# Nanobody variants against a DUF3108 domain-containing protein

Target, a DUF3108 domain-containing protein from a Gemmatimonadota bacterium: MCFSKTMCSLLLTLPGGLYATGFGLPPEAAAAQVVDVDEGTFIVELDGRRMGTERFRIRRSGIGDNMRTIAQATLEIVEGGLGQTVQSGISTLGAGMSLDLYDVKVSAPSELSVLLERHGDRMVSVTSSETGVEEREYRQVQARTPTVLLDHFFAHHYFFITPYQAIGGTNLSVILPRPGGQSTGTLRMIGVEPLAFETVTVQAQRLELRLDGAVHEIWLDGQSRVLQVRIRSQGYLAQRITPPS

Starting nanobody, numbered sequentially along the chain: EVQLVESGGGLVQPGGSLRLSCAASGFIFSKYFMSWVRQAPGKGLEWVAVISELGDETDYVDSVKGRFTISRDNAKKSLYLQMNSLRAEDTAVYYCARVAAFGWIPSVDNIEVRGQGTLVTVSS

Predicted starting complex, target first:
Amino acid sequence: MCFSKTMCSLLLTLPGGLYATGFGLPPEAAAAQVVDVDEGTFIVELDGRRMGTERFRIRRSGIGDNMRTIAQATLEIVEGGLGQTVQSGISTLGAGMSLDLYDVKVSAPSELSVLLERHGDRMVSVTSSETGVEEREYRQVQARTPTVLLDHFFAHHYFFITPYQAIGGTNLSVILPRPGGQSTGTLRMIGVEPLAFETVTVQAQRLELRLDGAVHEIWLDGQSRVLQVRIRSQGYLAQRITPPS
Amino acid sequence: EVQLVESGGGLVQPGGSLRLSCAASGFIFSKYFMSWVRQAPGKGLEWVAVISELGDETDYVDSVKGRFTISRDNAKKSLYLQMNSLRAEDTAVYYCARVAAFGWIPSVDNIEVRGQGTLVTVSS
């Protein structure tokens, strides 16, 4: 959900120098400006059947090492006759979108939560479920293998691996917070191809992530926003209802 | 251990002002949405205001819009609520709360941790 914002006008008088009128943005707001990166809905399919939706929003503020990119999402799907509602939040730092925080809550059919926080060069997670509380550590910072996170059915998570796309391939260390684990994958840039939507066809950059014996296919627009994710071996397809403008 | 300690409550006449403060410790304050919630006598918990991790987005329950201002200072790990033009119906225990990182819906259901509260009484 987006919070309401009110633009404020301020008249500023500065001693000994050039005066700036405060119409529009206050000085503090310019330093803390937040930019909407993407917002939308994926239709989630399993084995050719529509199972539900993933709604998400990605925001960004700051520059360079202080840049923070944050995503929030709600997944609502029906699998095997049982509804599942999952809410997640991810926070990252810097232009490479280094993982800093992940928080996920499954409300149905069984309650489960994972809070994963960066502690130096490690990620520490606490998982709460019907069977109790479990703590895990993952190595997060590695000089030659970037660490990223992917969670079940969240297509927007693939936005956070796009800084590492390369024609020759990039090895990634992937944290899988549910049920918990860390695996190495290889991300490759494949090429540009058309991708059809109901009312329009767009040109999309296709990537492949090879992870745990599966191929994750990712389609991006010209601003690296995720349009579609497919994992054929798992029958998974998520496509945007409409491509972002 | 996560701790949220509220202060600044007290007795005030209608039309008066109070500023509530909350000191946070035991977690990385700047990673989380923060909220003020309140509980009036004989009533359930009510969401009052919410602020994003960076302080750039805020929202308020309609009954306090224009009178209350939520703010935060990440360097001091502190959350604030400036309450102006107070009314008798604002009488409640006010709680500082950490909300889930997906804090995408301002709601009491997304509270992960809350403090012990501070009592605000508005009485003529």

All structures and outcomes are computed, so each ranking reflects a predicted interface rather than a laboratory measurement.

Trial 1. F102G removes a CDR3 ring that lies against the target's Gln87, Ser88, Asp103 and Lys105. Predicted affinity is far lower than for the starting design, which remains the reference. The variant has no reliable placement on the target, probably because glycine gives up the ring's packing and loosens the loop.

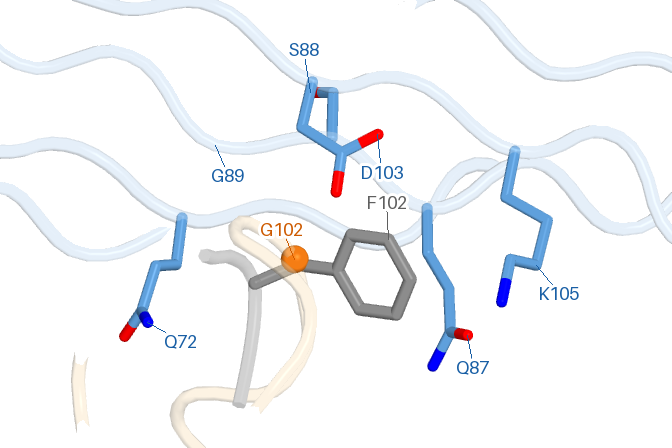
F102G, with the old side chain in gray, the new residue in orange and target residues, including Gln87, Ser88, Asp103 and Lys105, in blue. Here and below, any dashes link polar atoms that lie close in one sampled model; some don't hold up in repeat predictions, and the text doesn't count them.

Trial 2. K31E reverses the charge of a CDR1 lysine that forms a salt bridge with target Asp100. The variant ranks worse and is set aside. Its pose is uncertain, but a likely cause is that two repelling carboxylates replace an attractive pair.

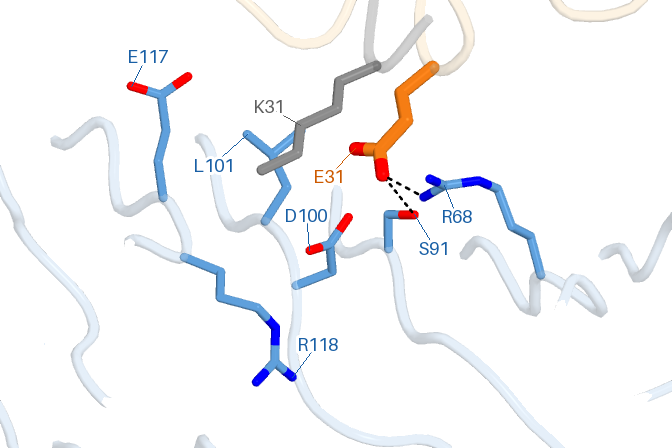
K31E, shown with target Asp100, Leu101, Glu117 and Arg118.

Trial 3. E53L puts leucine in place of a CDR2 glutamate that pairs with target Arg59. The substitution is predicted to strengthen binding and enters the reference. Leu53 rests against target Arg68 and Ile70, and the neighbouring binder Leu54 gains contact with target Ser61. Nonpolar packing against isoleucine and the arginine's carbon chain seems to be worth more here than the salt bridge.

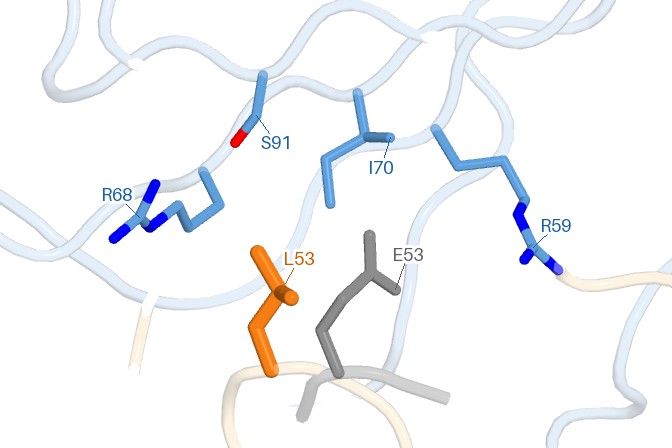
E53L beside target Arg59, Arg68, Ile70 and Ser91.

Trial 4. K31R and L54P change CDR1 and CDR2 together. Binder Lys31 bridges to target Asp100, touches Leu101 and hydrogen-bonds to the Arg118 backbone, while binder Leu54 meets target Ser61. The pair ranks far lower, and neither is kept. No dependable pose emerges. Arginine may fit the lysine's site poorly, or proline may distort CDR2, but the effects cannot be separated.

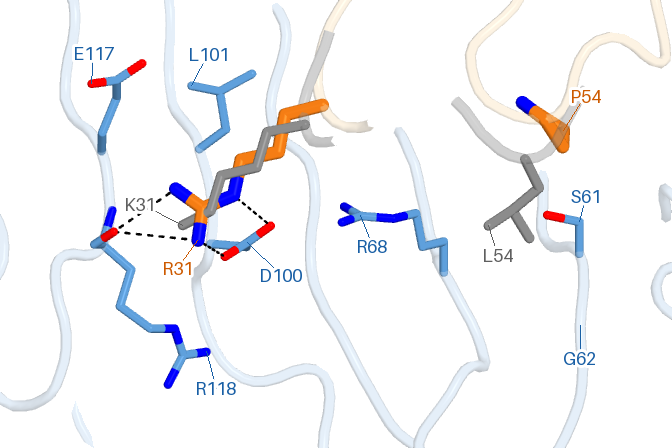
K31R and L54P with target Ser61, Arg68, Asp100 and Arg118.

Trial 5. S30D adds a negative charge in CDR1, where serine only grazes target Arg68. Predicted affinity is essentially unchanged, and the reference keeps Ser30. Aspartate makes the same marginal contact, which suggests that it is too peripheral to form a useful salt bridge.

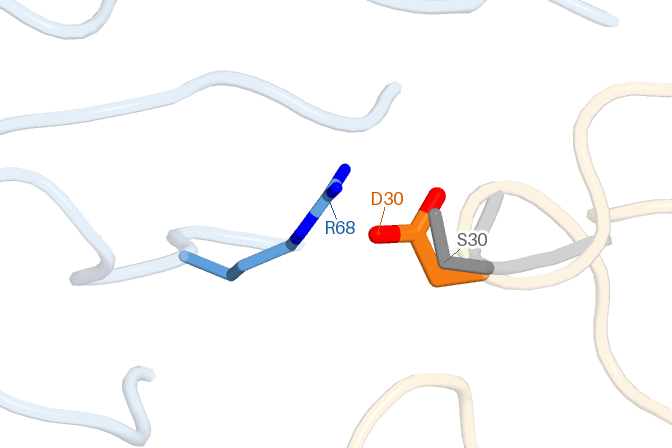
S30D near target Arg68.

Trial 6. W104N exchanges a CDR3 tryptophan, which leans on target Arg57 in the reference, for a small polar residue. This is expected to hurt binding severely, so Trp104 stays. The complex can no longer be modelled with confidence. The large ring may both cover target surface and support the shape of CDR3.

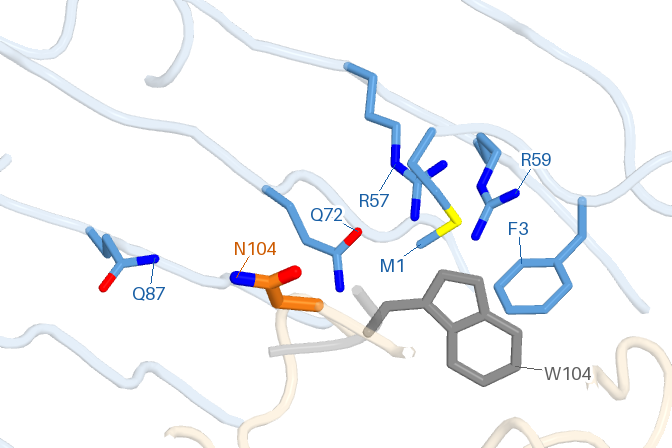
W104N laid onto the earlier design's pose, with target Arg57, Arg59, Gln72 and Gln87.

Trial 7. G103N adds a side chain to a CDR3 glycine that lightly brushes target Gln72. The design ranks lower and is dropped. Asn103 makes no closer contact with Gln72, the pose shifts, and binder Leu54 loses target Ser61. The loop probably needs glycine's small size or backbone freedom at this point.

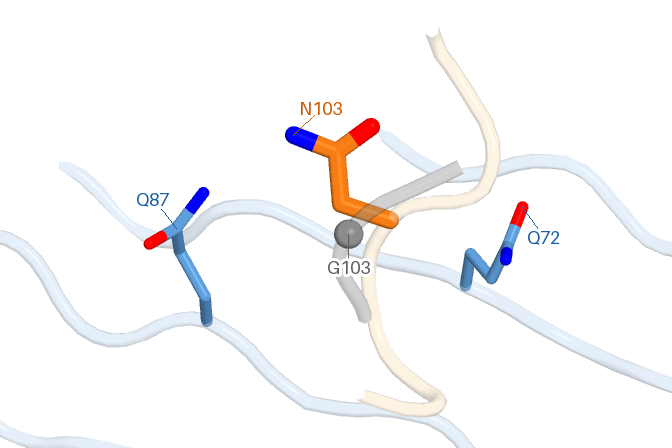
G103N next to target Gln72 and Gln87.

Trial 8. E57M removes a CDR2 salt bridge to target Arg59, while E112K reverses a CDR3 negative charge close to target Asp103. Together they are predicted to weaken binding greatly, and the reference stands. There is no trustworthy pose to inspect. Losing the bridge could be responsible, as could a poor fit of the long lysine despite its complementary charge.

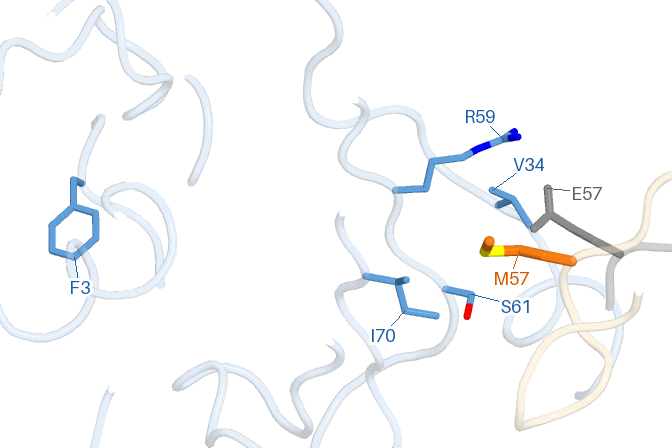
E57M with target Val34, Arg59, Ser61 and Ile70.

Trial 9. L54Y and D56P both alter CDR2, where Leu54 contacts target Ser61, and Asp56 touches target Val34 and hydrogen-bonds to the same serine. Predicted affinity is much lower, and both substitutions are discarded. The binder's position becomes uncertain. Proline cannot make the aspartate's side-chain hydrogen bond and restricts the backbone, while tyrosine may be too bulky, so either could explain the loss.

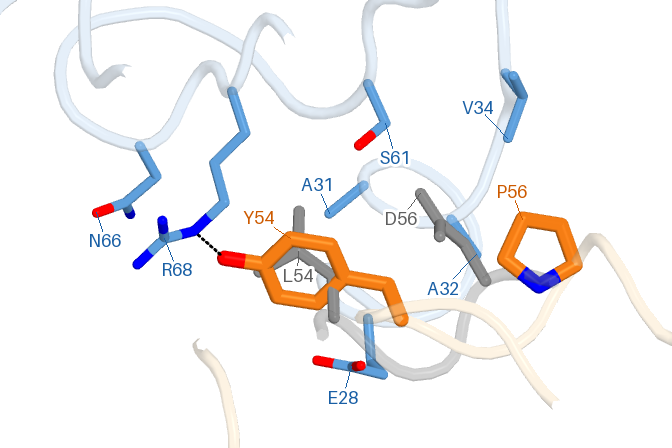
L54Y and D56P among target Val34, Ser61, Asn66 and Arg68.

Trial 10. Y32W and F33Y enlarge adjacent CDR1 aromatics. Tyr32 sits against the target's Leu101, Leu115 and Glu117 and hydrogen-bonds to that glutamate, whereas Phe33 scarcely reaches target Gln72. The variant ranks far worse and is not carried forward. It yields no convincing pose. Loss of the Tyr32 hydrogen bond is a plausible cause, though F33Y may contribute.

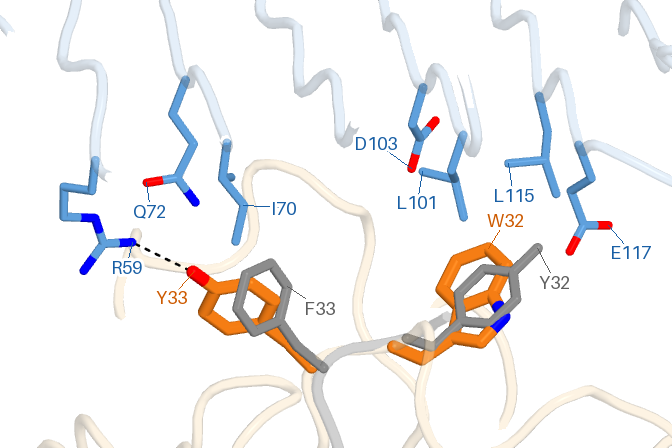
Y32W and F33Y with target Gln72, Leu101, Leu115 and Glu117.

Trial 11. A101L extends a CDR3 alanine that touches target Gly89 and Asp103 and makes backbone hydrogen bonds to Gln72 and Asp103. Predicted affinity is higher, and this variant becomes the reference. Binder Leu101 keeps both bonds and now contacts target Ile70, Gly89, Ile90 and Ser91. It appears to fill a partly nonpolar space that alanine leaves open.

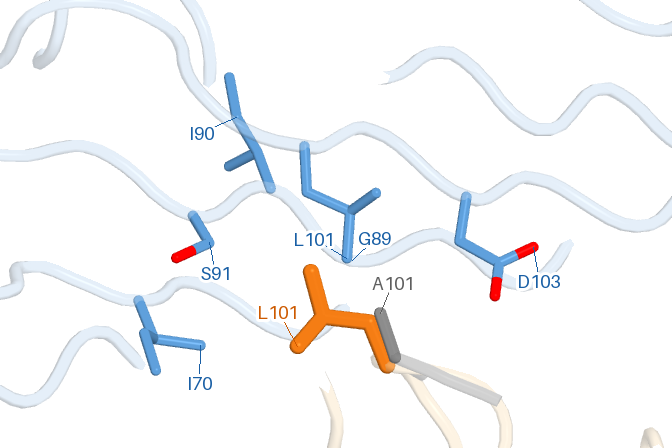
A101L with target Ile70, Gly89, Ile90, Ser91 and Asp103.

Trial 12. E112Q neutralizes the CDR3 glutamate lying near the like-charged target Asp103. The substitution is expected to help binding and joins the reference. Gln112 hydrogen-bonds to Asp103, and binder Asp109 gains a backbone hydrogen bond with target Lys105. The likely benefit is that repulsion becomes attraction with almost no change in side-chain size.

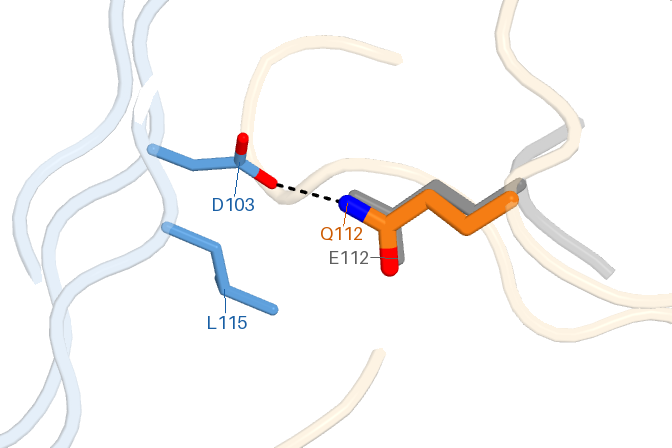
E112Q alongside target Asp103 and Leu115.

Trial 13. D59E lengthens a CDR2 residue with no consistent target contact, and F102W enlarges the CDR3 ring lying across target Gln87, Ser88, Asp103, Val104 and Lys105. The pair ranks higher, and the reference takes both. Trp102 retains those contacts and adds a hydrogen bond to Asp103, while binder Leu101 gains packing against target Leu101 and Asp103. Tryptophan's ring NH offers a plausible explanation, but neither substitution is tested alone, so the gain belongs to the pair.

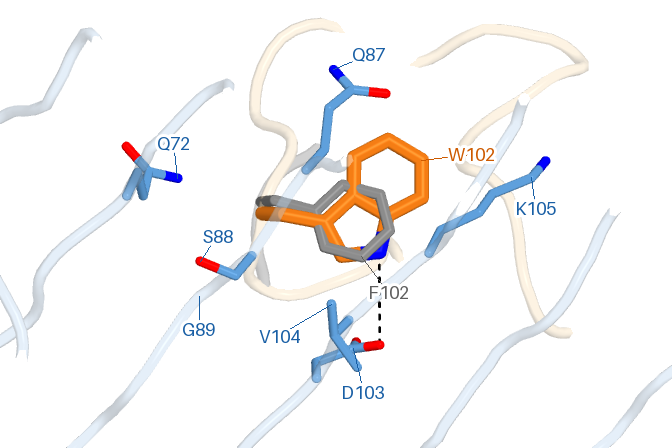
F102W with target Gln87, Ser88, Asp103, Val104 and Lys105.

Trial 14. Y32F removes the hydroxyl from the CDR1 tyrosine that contacts target Leu101 and Leu115 and hydrogen-bonds to Glu117. Predicted affinity is far lower, so the reference retains Tyr32. Phenylalanine still meets both leucines, but the hydrogen bond is gone and the pose moves. The hydroxyl probably helps to position the binder, which also fits the result for the variant containing Y32W.

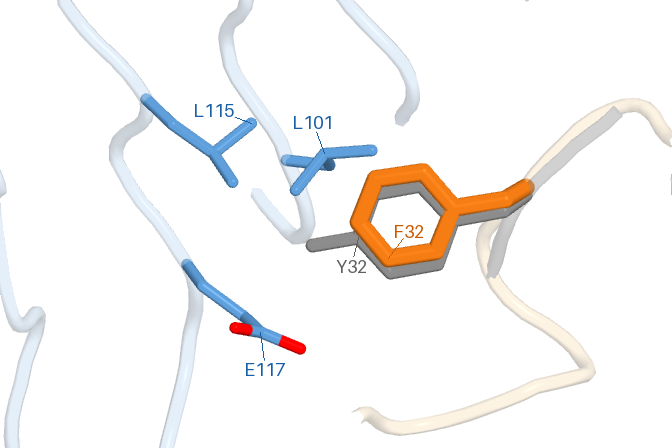
Y32F beside target Leu101, Leu115 and Glu117.

The best design overall comes from trial 13 and carries E53L, D59E, A101L, F102W and E112Q. It ranks far better than the start, and its interface is predicted with confidence.

Final nanobody: EVQLVESGGGLVQPGGSLRLSCAASGFIFSKYFMSWVRQAPGKGLEWVAVISLLGDETEYVDSVKGRFTISRDNAKKSLYLQMNSLRAEDTAVYYCARVALWGWIPSVDNIQVRGQGTLVTVSS

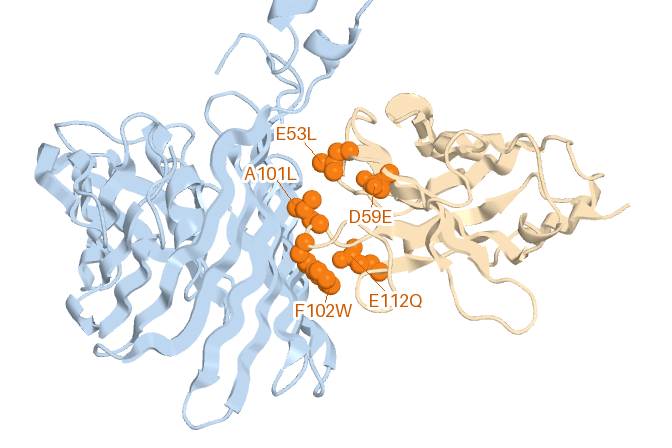
The whole final complex, with the target in pale blue, the binder in pale orange and the side chains that differ from the start as orange spheres.

Against this target, the predictions favor a CDR3 that combines bulky packing with hydrogen bonds around target Gln72 and Asp103. That means leucine at binder position 101, reaching target Ile70 and Ile90, and a large aromatic at 102, which is tryptophan in the best design. Glycine suits binder position 103, where its backbone bonds to target Gln72 in the final model, and neutral glutamine suits 112. Binder Trp104 is also worth keeping, although the final contacts do not explain its importance.

In CDR1, the predictions favor Lys31 opposite target Asp100 and Tyr32 with its hydroxyl bonded to target Glu117. In CDR2, they favor nonpolar Leu53 against target Arg68 and Ile70. Binder Leu54 and Asp56 meet target Ser61, and binder Glu57 pairs with target Arg59. Keeping these three is the cautious choice, as they are changed only in paired substitutions.

The changes predicted to be worth avoiding are acidic side chains facing target Asp100 or Asp103, small replacements for the CDR3 aromatics, added bulk at binder position 103 and loss of the Tyr32 hydroxyl. Proline at binder position 54 or 56 is also suspect, though less firmly.